# Fitting a helical minibinder to a TlpA family reductase

This site on a TlpA family protein disulfide reductase from Acidobacteriota poses a problem of mixed chemistry. Tryptophan, proline, isoleucine and phenylalanine offer a greasy surface, but asparagine, serine, glutamine and arginine lie right beside it. A binder has to cover the first group without stripping the second of hydrogen-bonding partners.

Target: MGNSLRERVVAVGDKAPKFTVRTDRGREVSTTDFGGKVLVVNFWATWCPPCIEEMPSLQAMAQQLGPKGVVVLGVSVDKNDVSYKRFLQQARVSFETSRDPEANISADYGTFKYPETYIIDREGKVRQKIIGPQDWTAPEVIRSIESLL

Starting minibinder: MTAEEITKEKIERFEEIKEIFDSGKATKETKEEHMKLYDETIDLYFELKNTEFKDKLLELMIKNHELDDKVLN

The 73-residue binder meets the target with its second and third helices. Each design is made from, and compared with, the best so far, the incumbent. All structures here are computed, so every effect on binding is a prediction rather than a measurement.

## 1. I42F

Judged against the incumbent, the I42F design's predicted hold on the target is far looser. I42, on helix 2, rests against target F87, Q90 and A91. With phenylalanine there, no reliable complex emerges; perhaps the ring is too large for the space.

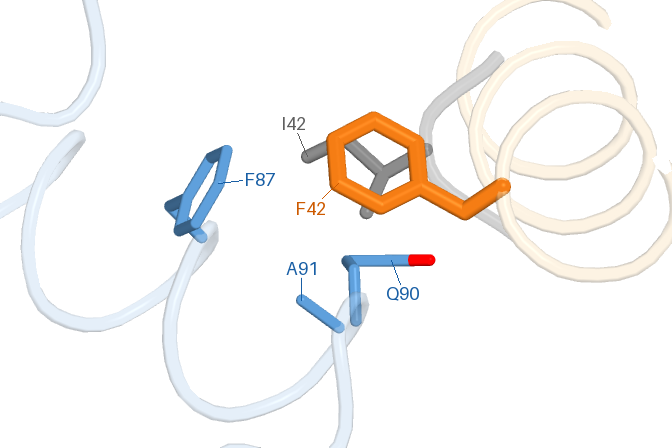
I42F beside target F87, Q90 and A91, with the old side chain gray, the new one orange and target residues blue. Dashes in these pictures mark polar contacts in a single prediction; the discussion ignores those that don't recur across predictions.

## 2. L58Y

L58Y is predicted to be highly detrimental to binding. The helix 3 leucine lies against target P49, I52 and E53, whereas the tyrosine design cannot be placed with confidence. A rigid aromatic ring may be hard to accommodate here.

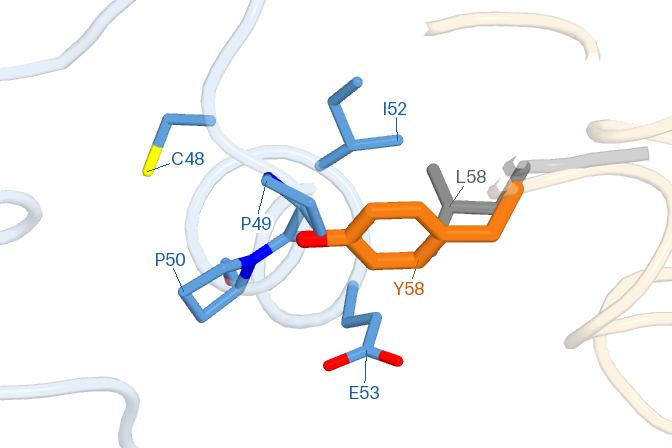
L58Y, laid onto the earlier design's pose, near target P49, I52 and E53.

## 3. M35R+L58F

The M35R+L58F design's computed affinity decreases sharply. In the incumbent, M35 on helix 2 touches target R86, while L58 covers the patch around target P49. The new binding mode is uncertain. Repulsion between arginines and crowding by the ring are both plausible, and this pair cannot separate them.

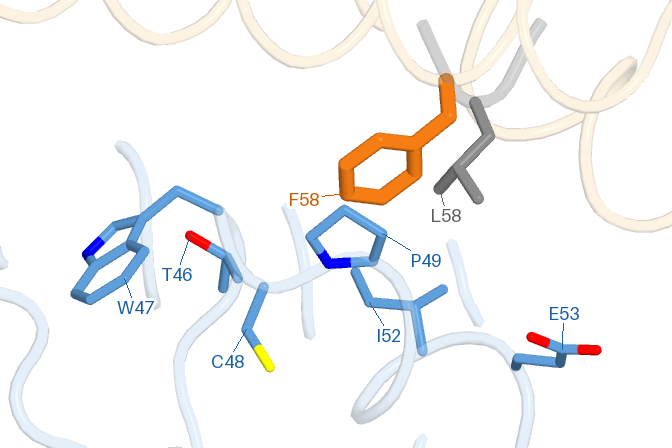
The L58F change near target W47, P49, I52 and E53.

## 4. Y45M

In the model, Y45M renders the binder much less sticky. Y45, on helix 2, leans on target I52, and the methionine design finds no convincing placement. Since methionine is also hydrophobic, I suspect the ring's broad, rigid face matters.

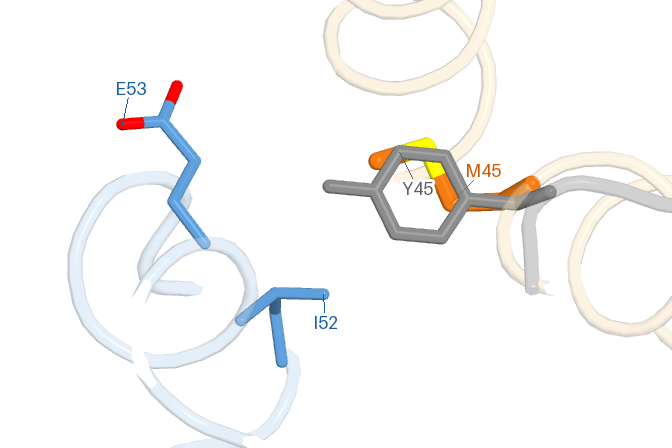
Y45M alongside target I52 and E53.

## 5. I42L+H65T

With I42L+H65T, predicted affinity falls steeply. The pair alters both the isoleucine beside target F87 and the helix 3 histidine lying against target W47, leaving no trustworthy structure to inspect. Leucine moves a branch point and threonine shortens the reach; either could be responsible.

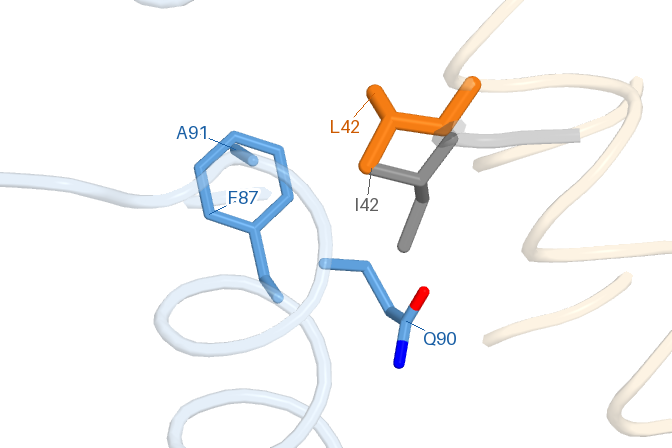
The I42L change beside target F87, Q90 and A91.

## 6. D68E

For D68E, the modelled strength of binding persists at about the same level. D68, on helix 3, only grazes target N80 and S83; glutamate brushes these and target V82 just as lightly. Extending the same charge apparently adds little, and the incumbent stays.

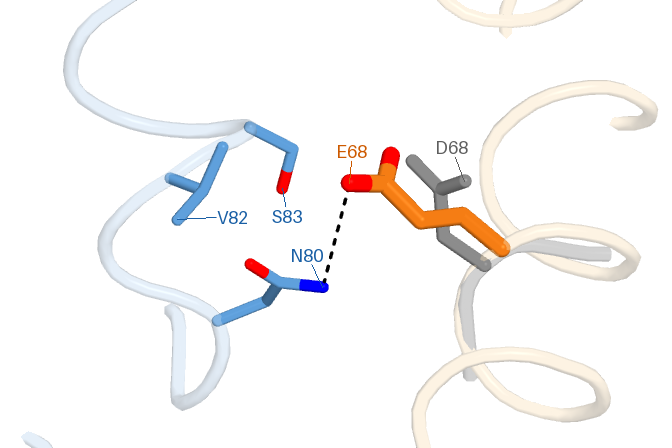
D68E near target N80, V82 and S83.

## 7. F46L

Compared with the incumbent, F46L has a far looser predicted grip. F46, on helix 2, nestles among target M55, P56, F87 and A91. The leucine design has no dependable fit, possibly because a smaller side chain cannot span this hydrophobic patch.

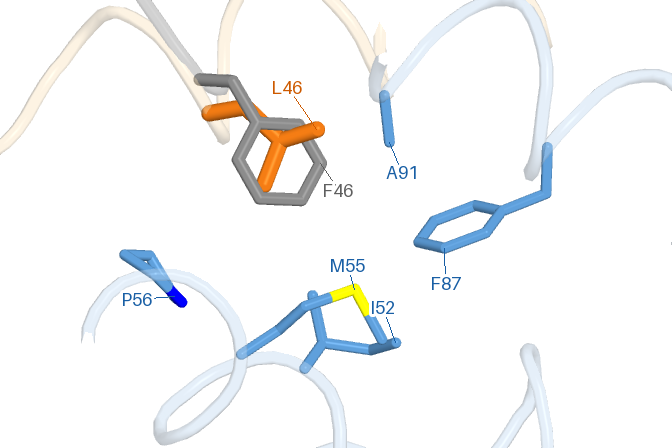
F46L among target I52, M55, P56, F87 and A91.

## 8. D39Y

Applied to this binder, D39Y is predicted to harm binding. D39, on helix 2, forms a salt bridge with target R86 and touches target Q90; tyrosine keeps only the latter contact. Binder Y38 also lets go of target S83 and R86. New polar contacts from binder D43, D68 and D69 apparently fail to offset the disturbance.

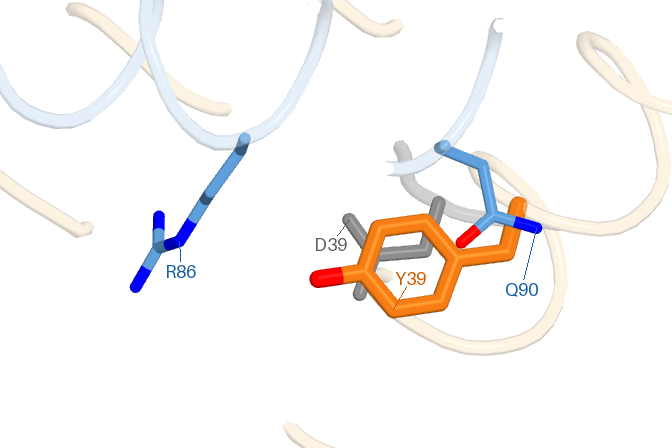
D39Y next to target R86 and Q90.

## 9. F46Y

The F46Y design's computed affinity decreases. Tyrosine keeps target P56, F87 and A91, loses target M55, and both touches target I52 and hydrogen-bonds to its backbone. Binder D69 and L72 gain contacts too, so the contacts alone do not explain the decline. Burying a hydroxyl may cost more than its bond repays.

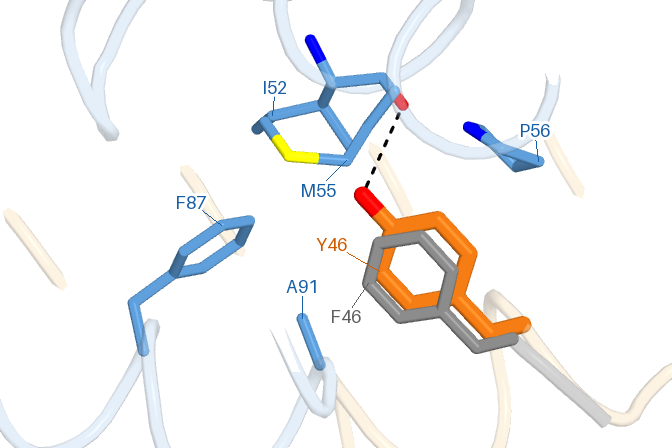
F46Y among target I52, M55, P56, F87 and A91.

## 10. L58F

L58F alone is expected to make the binder much less sticky. Leucine's fit against target P49, I52 and E53 gives way to an unreliable complex. This change would therefore suffice to explain design 3, and together with L58Y it suggests that the ring itself is the problem.

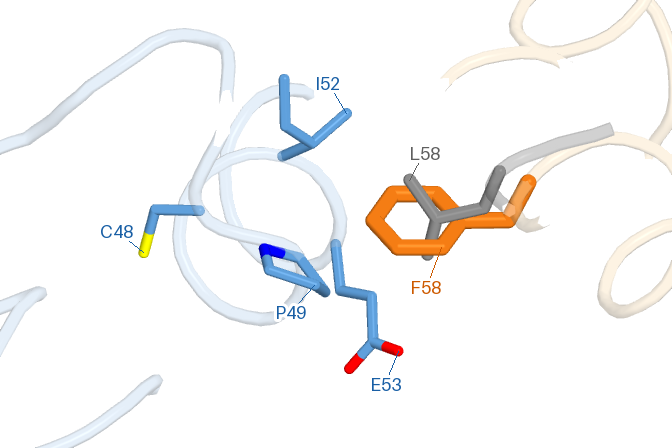
L58F near target C48, P49, I52 and E53.

## 11. L58Q+D68A

With L58Q+D68A, modelled affinity falls a long way. Glutamine retains only target P49 of leucine's partners, and alanine has no lasting contact. The binder shifts, taking its M35 from target R86 to N80 and its Y38 from target S83 to W47. Neither change can be blamed alone.

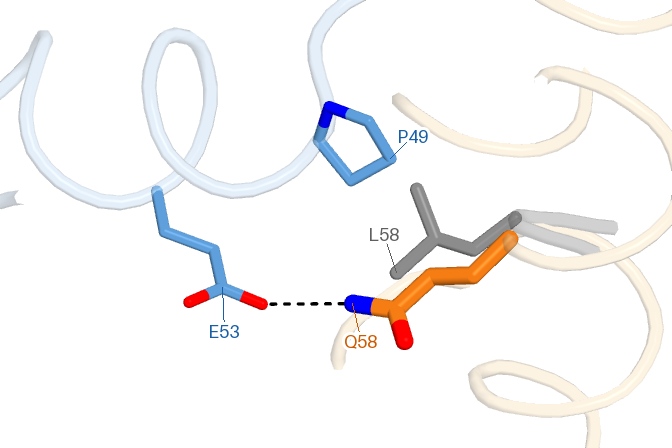
L58Q near target P49 and E53, with the old binder laid onto the new pose.

## 12. I62S

For I62S, predicted binding strength shrinks drastically. I62, on helix 3, covers target W47 and P49, while serine holds on to neither. Binder Y38 also loses target S83 and R86, though binder D43 gains a hydrogen bond to target Q90. A small polar residue probably leaves the greasy patch uncovered.

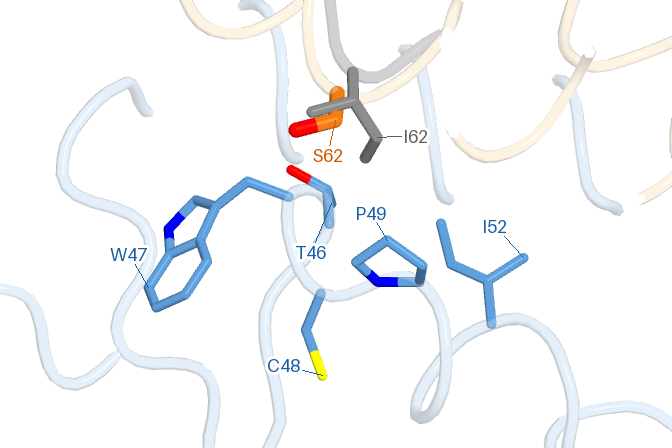
I62S facing target W47, P49 and their neighbors.

## 13. M35Q

Judged against the incumbent, the M35Q design's predicted hold is firmer. Where methionine touches target R86, glutamine hydrogen-bonds to target N80 and S83 and rests on V82. An amide, able to donate and accept, seems well suited to this polar edge.

The binder also resettles. The salt bridge to target R86 passes from binder D39 to D43, and binder I42 gains target S83 and R86, while binder Y38 loses its backbone hydrogen bond to target S83. This design becomes the incumbent.

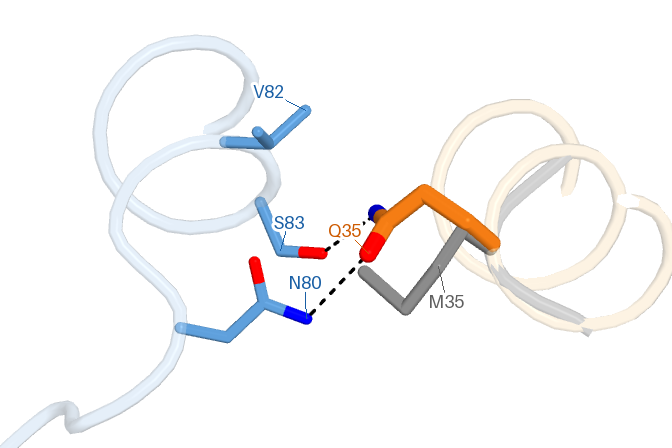
M35Q near target N80, V82 and S83, with the old binder laid onto the new pose.

## 14. Y38H+D39L

Added to M35Q, Y38H+D39L is predicted to benefit binding. On helix 2, histidine keeps tyrosine's contact with target S83. D39 by now merely touches target R86, so leucine sacrifices no salt bridge as it spreads across target V82, S83 and R86. Binder L72 also reaches target K79. The broader packing may help, but neither change is tested alone. Both carry forward.

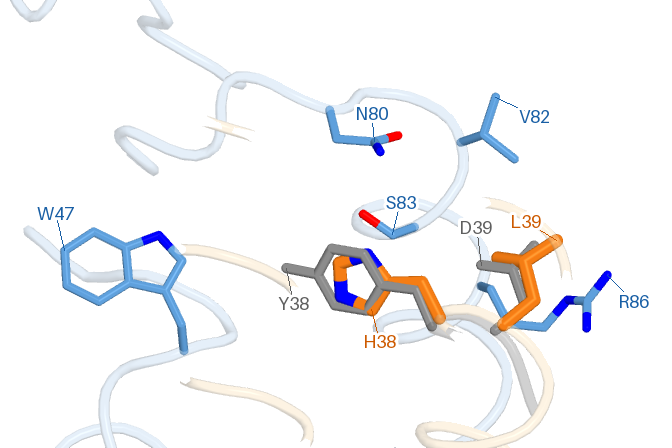
Y38H+D39L with target W47, N80, V82, S83 and R86.

## 15. I42L+M61Y

The I42L+M61Y design's computed affinity decreases greatly. Leucine keeps target F87 and Q90 but loses S83 and R86. On helix 3, tyrosine retains methionine's contact with target F87, adding target I52 and a hydrogen bond to the target T46 backbone. However, the binder moves, pulling its Q35 off target N80 and V82 and its H38 off target S83. Those losses probably outweigh the gains, whichever change drives them, and the incumbent stays.

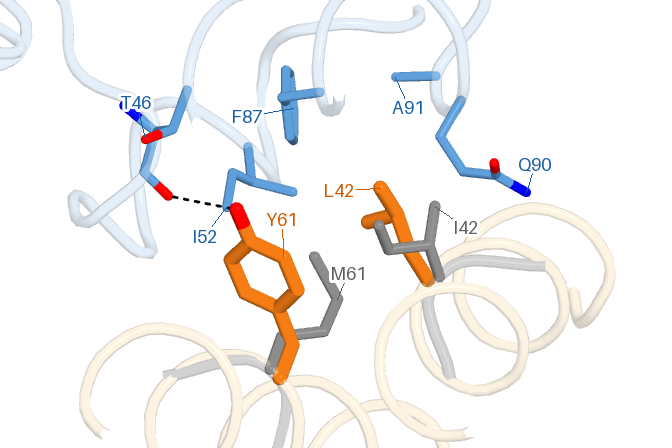
I42L+M61Y near target T46, I52, F87 and Q90, with the old binder laid onto the new pose.

## 16. H34E+L58Q

As modelled, H34E+L58Q renders the binder stickier. Position 34 on helix 2 makes no persistent target contact with either side chain. L58 now touches only target P49, as does glutamine, so the contacts do not explain the gain. Unlike in design 11, leucine has no packing against target I52 or E53 to lose, which may make glutamine easier to accept, although the partner change differs too. Both changes are kept.

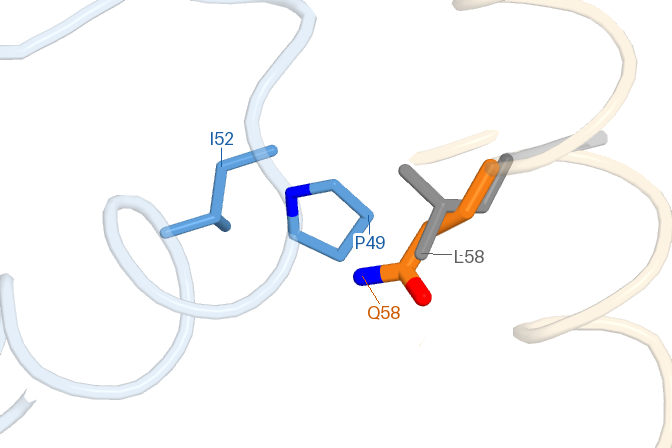
The L58Q change beside target P49 and I52.

## The final design and what the target wants

The best design carries H34E+M35Q+Y38H+D39L+L58Q. It is predicted to bind far better than the start, with a confidently modelled interface.

Final minibinder: MTAEEITKEKIERFEEIKEIFDSGKATKETKEEEQKLHLETIDLYFELKNTEFKDKLQELMIKNHELDDKVLN

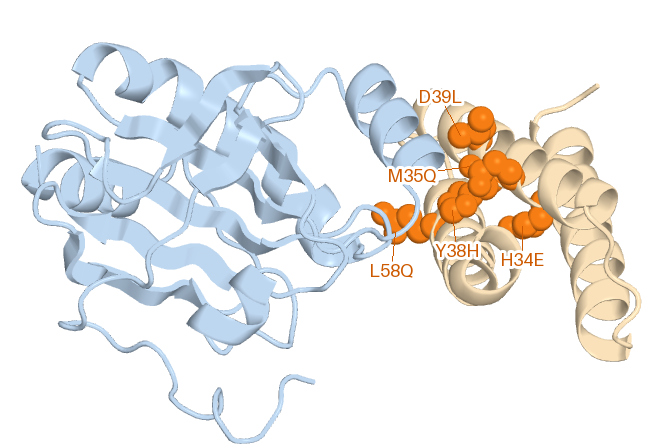
The whole final complex, with the target pale blue, the binder pale orange and side chains that differ from the start as orange spheres.

The predictions favor a closely fitted hydrophobic center: binder I42, F46 and M61 around target F87, binder Y45 on target I52, and binder I62 and H65 on target W47. Keep the aromatic rings at 45 and 46 and the isoleucines at 42 and 62. The case for binder M61 and H65 is less direct, since each changes only alongside I42L.

Around that center, they favor polar partners. Binder Q35 and D68 hydrogen-bond to target N80, binder D43 pairs with target R86, and binder D69 with target K79. Histidine at 38 and leucine at 39 do well together over target S83.

The predictions argue against aromatic rings at binder position 58, phenylalanine at 42, methionine at 45, leucine or tyrosine at 46, serine at 62 and tyrosine at 39. These preferences come from the starting pose, and context matters: glutamine at 58 appears in both a losing and a winning design, so a change is worth revisiting once the binder has moved.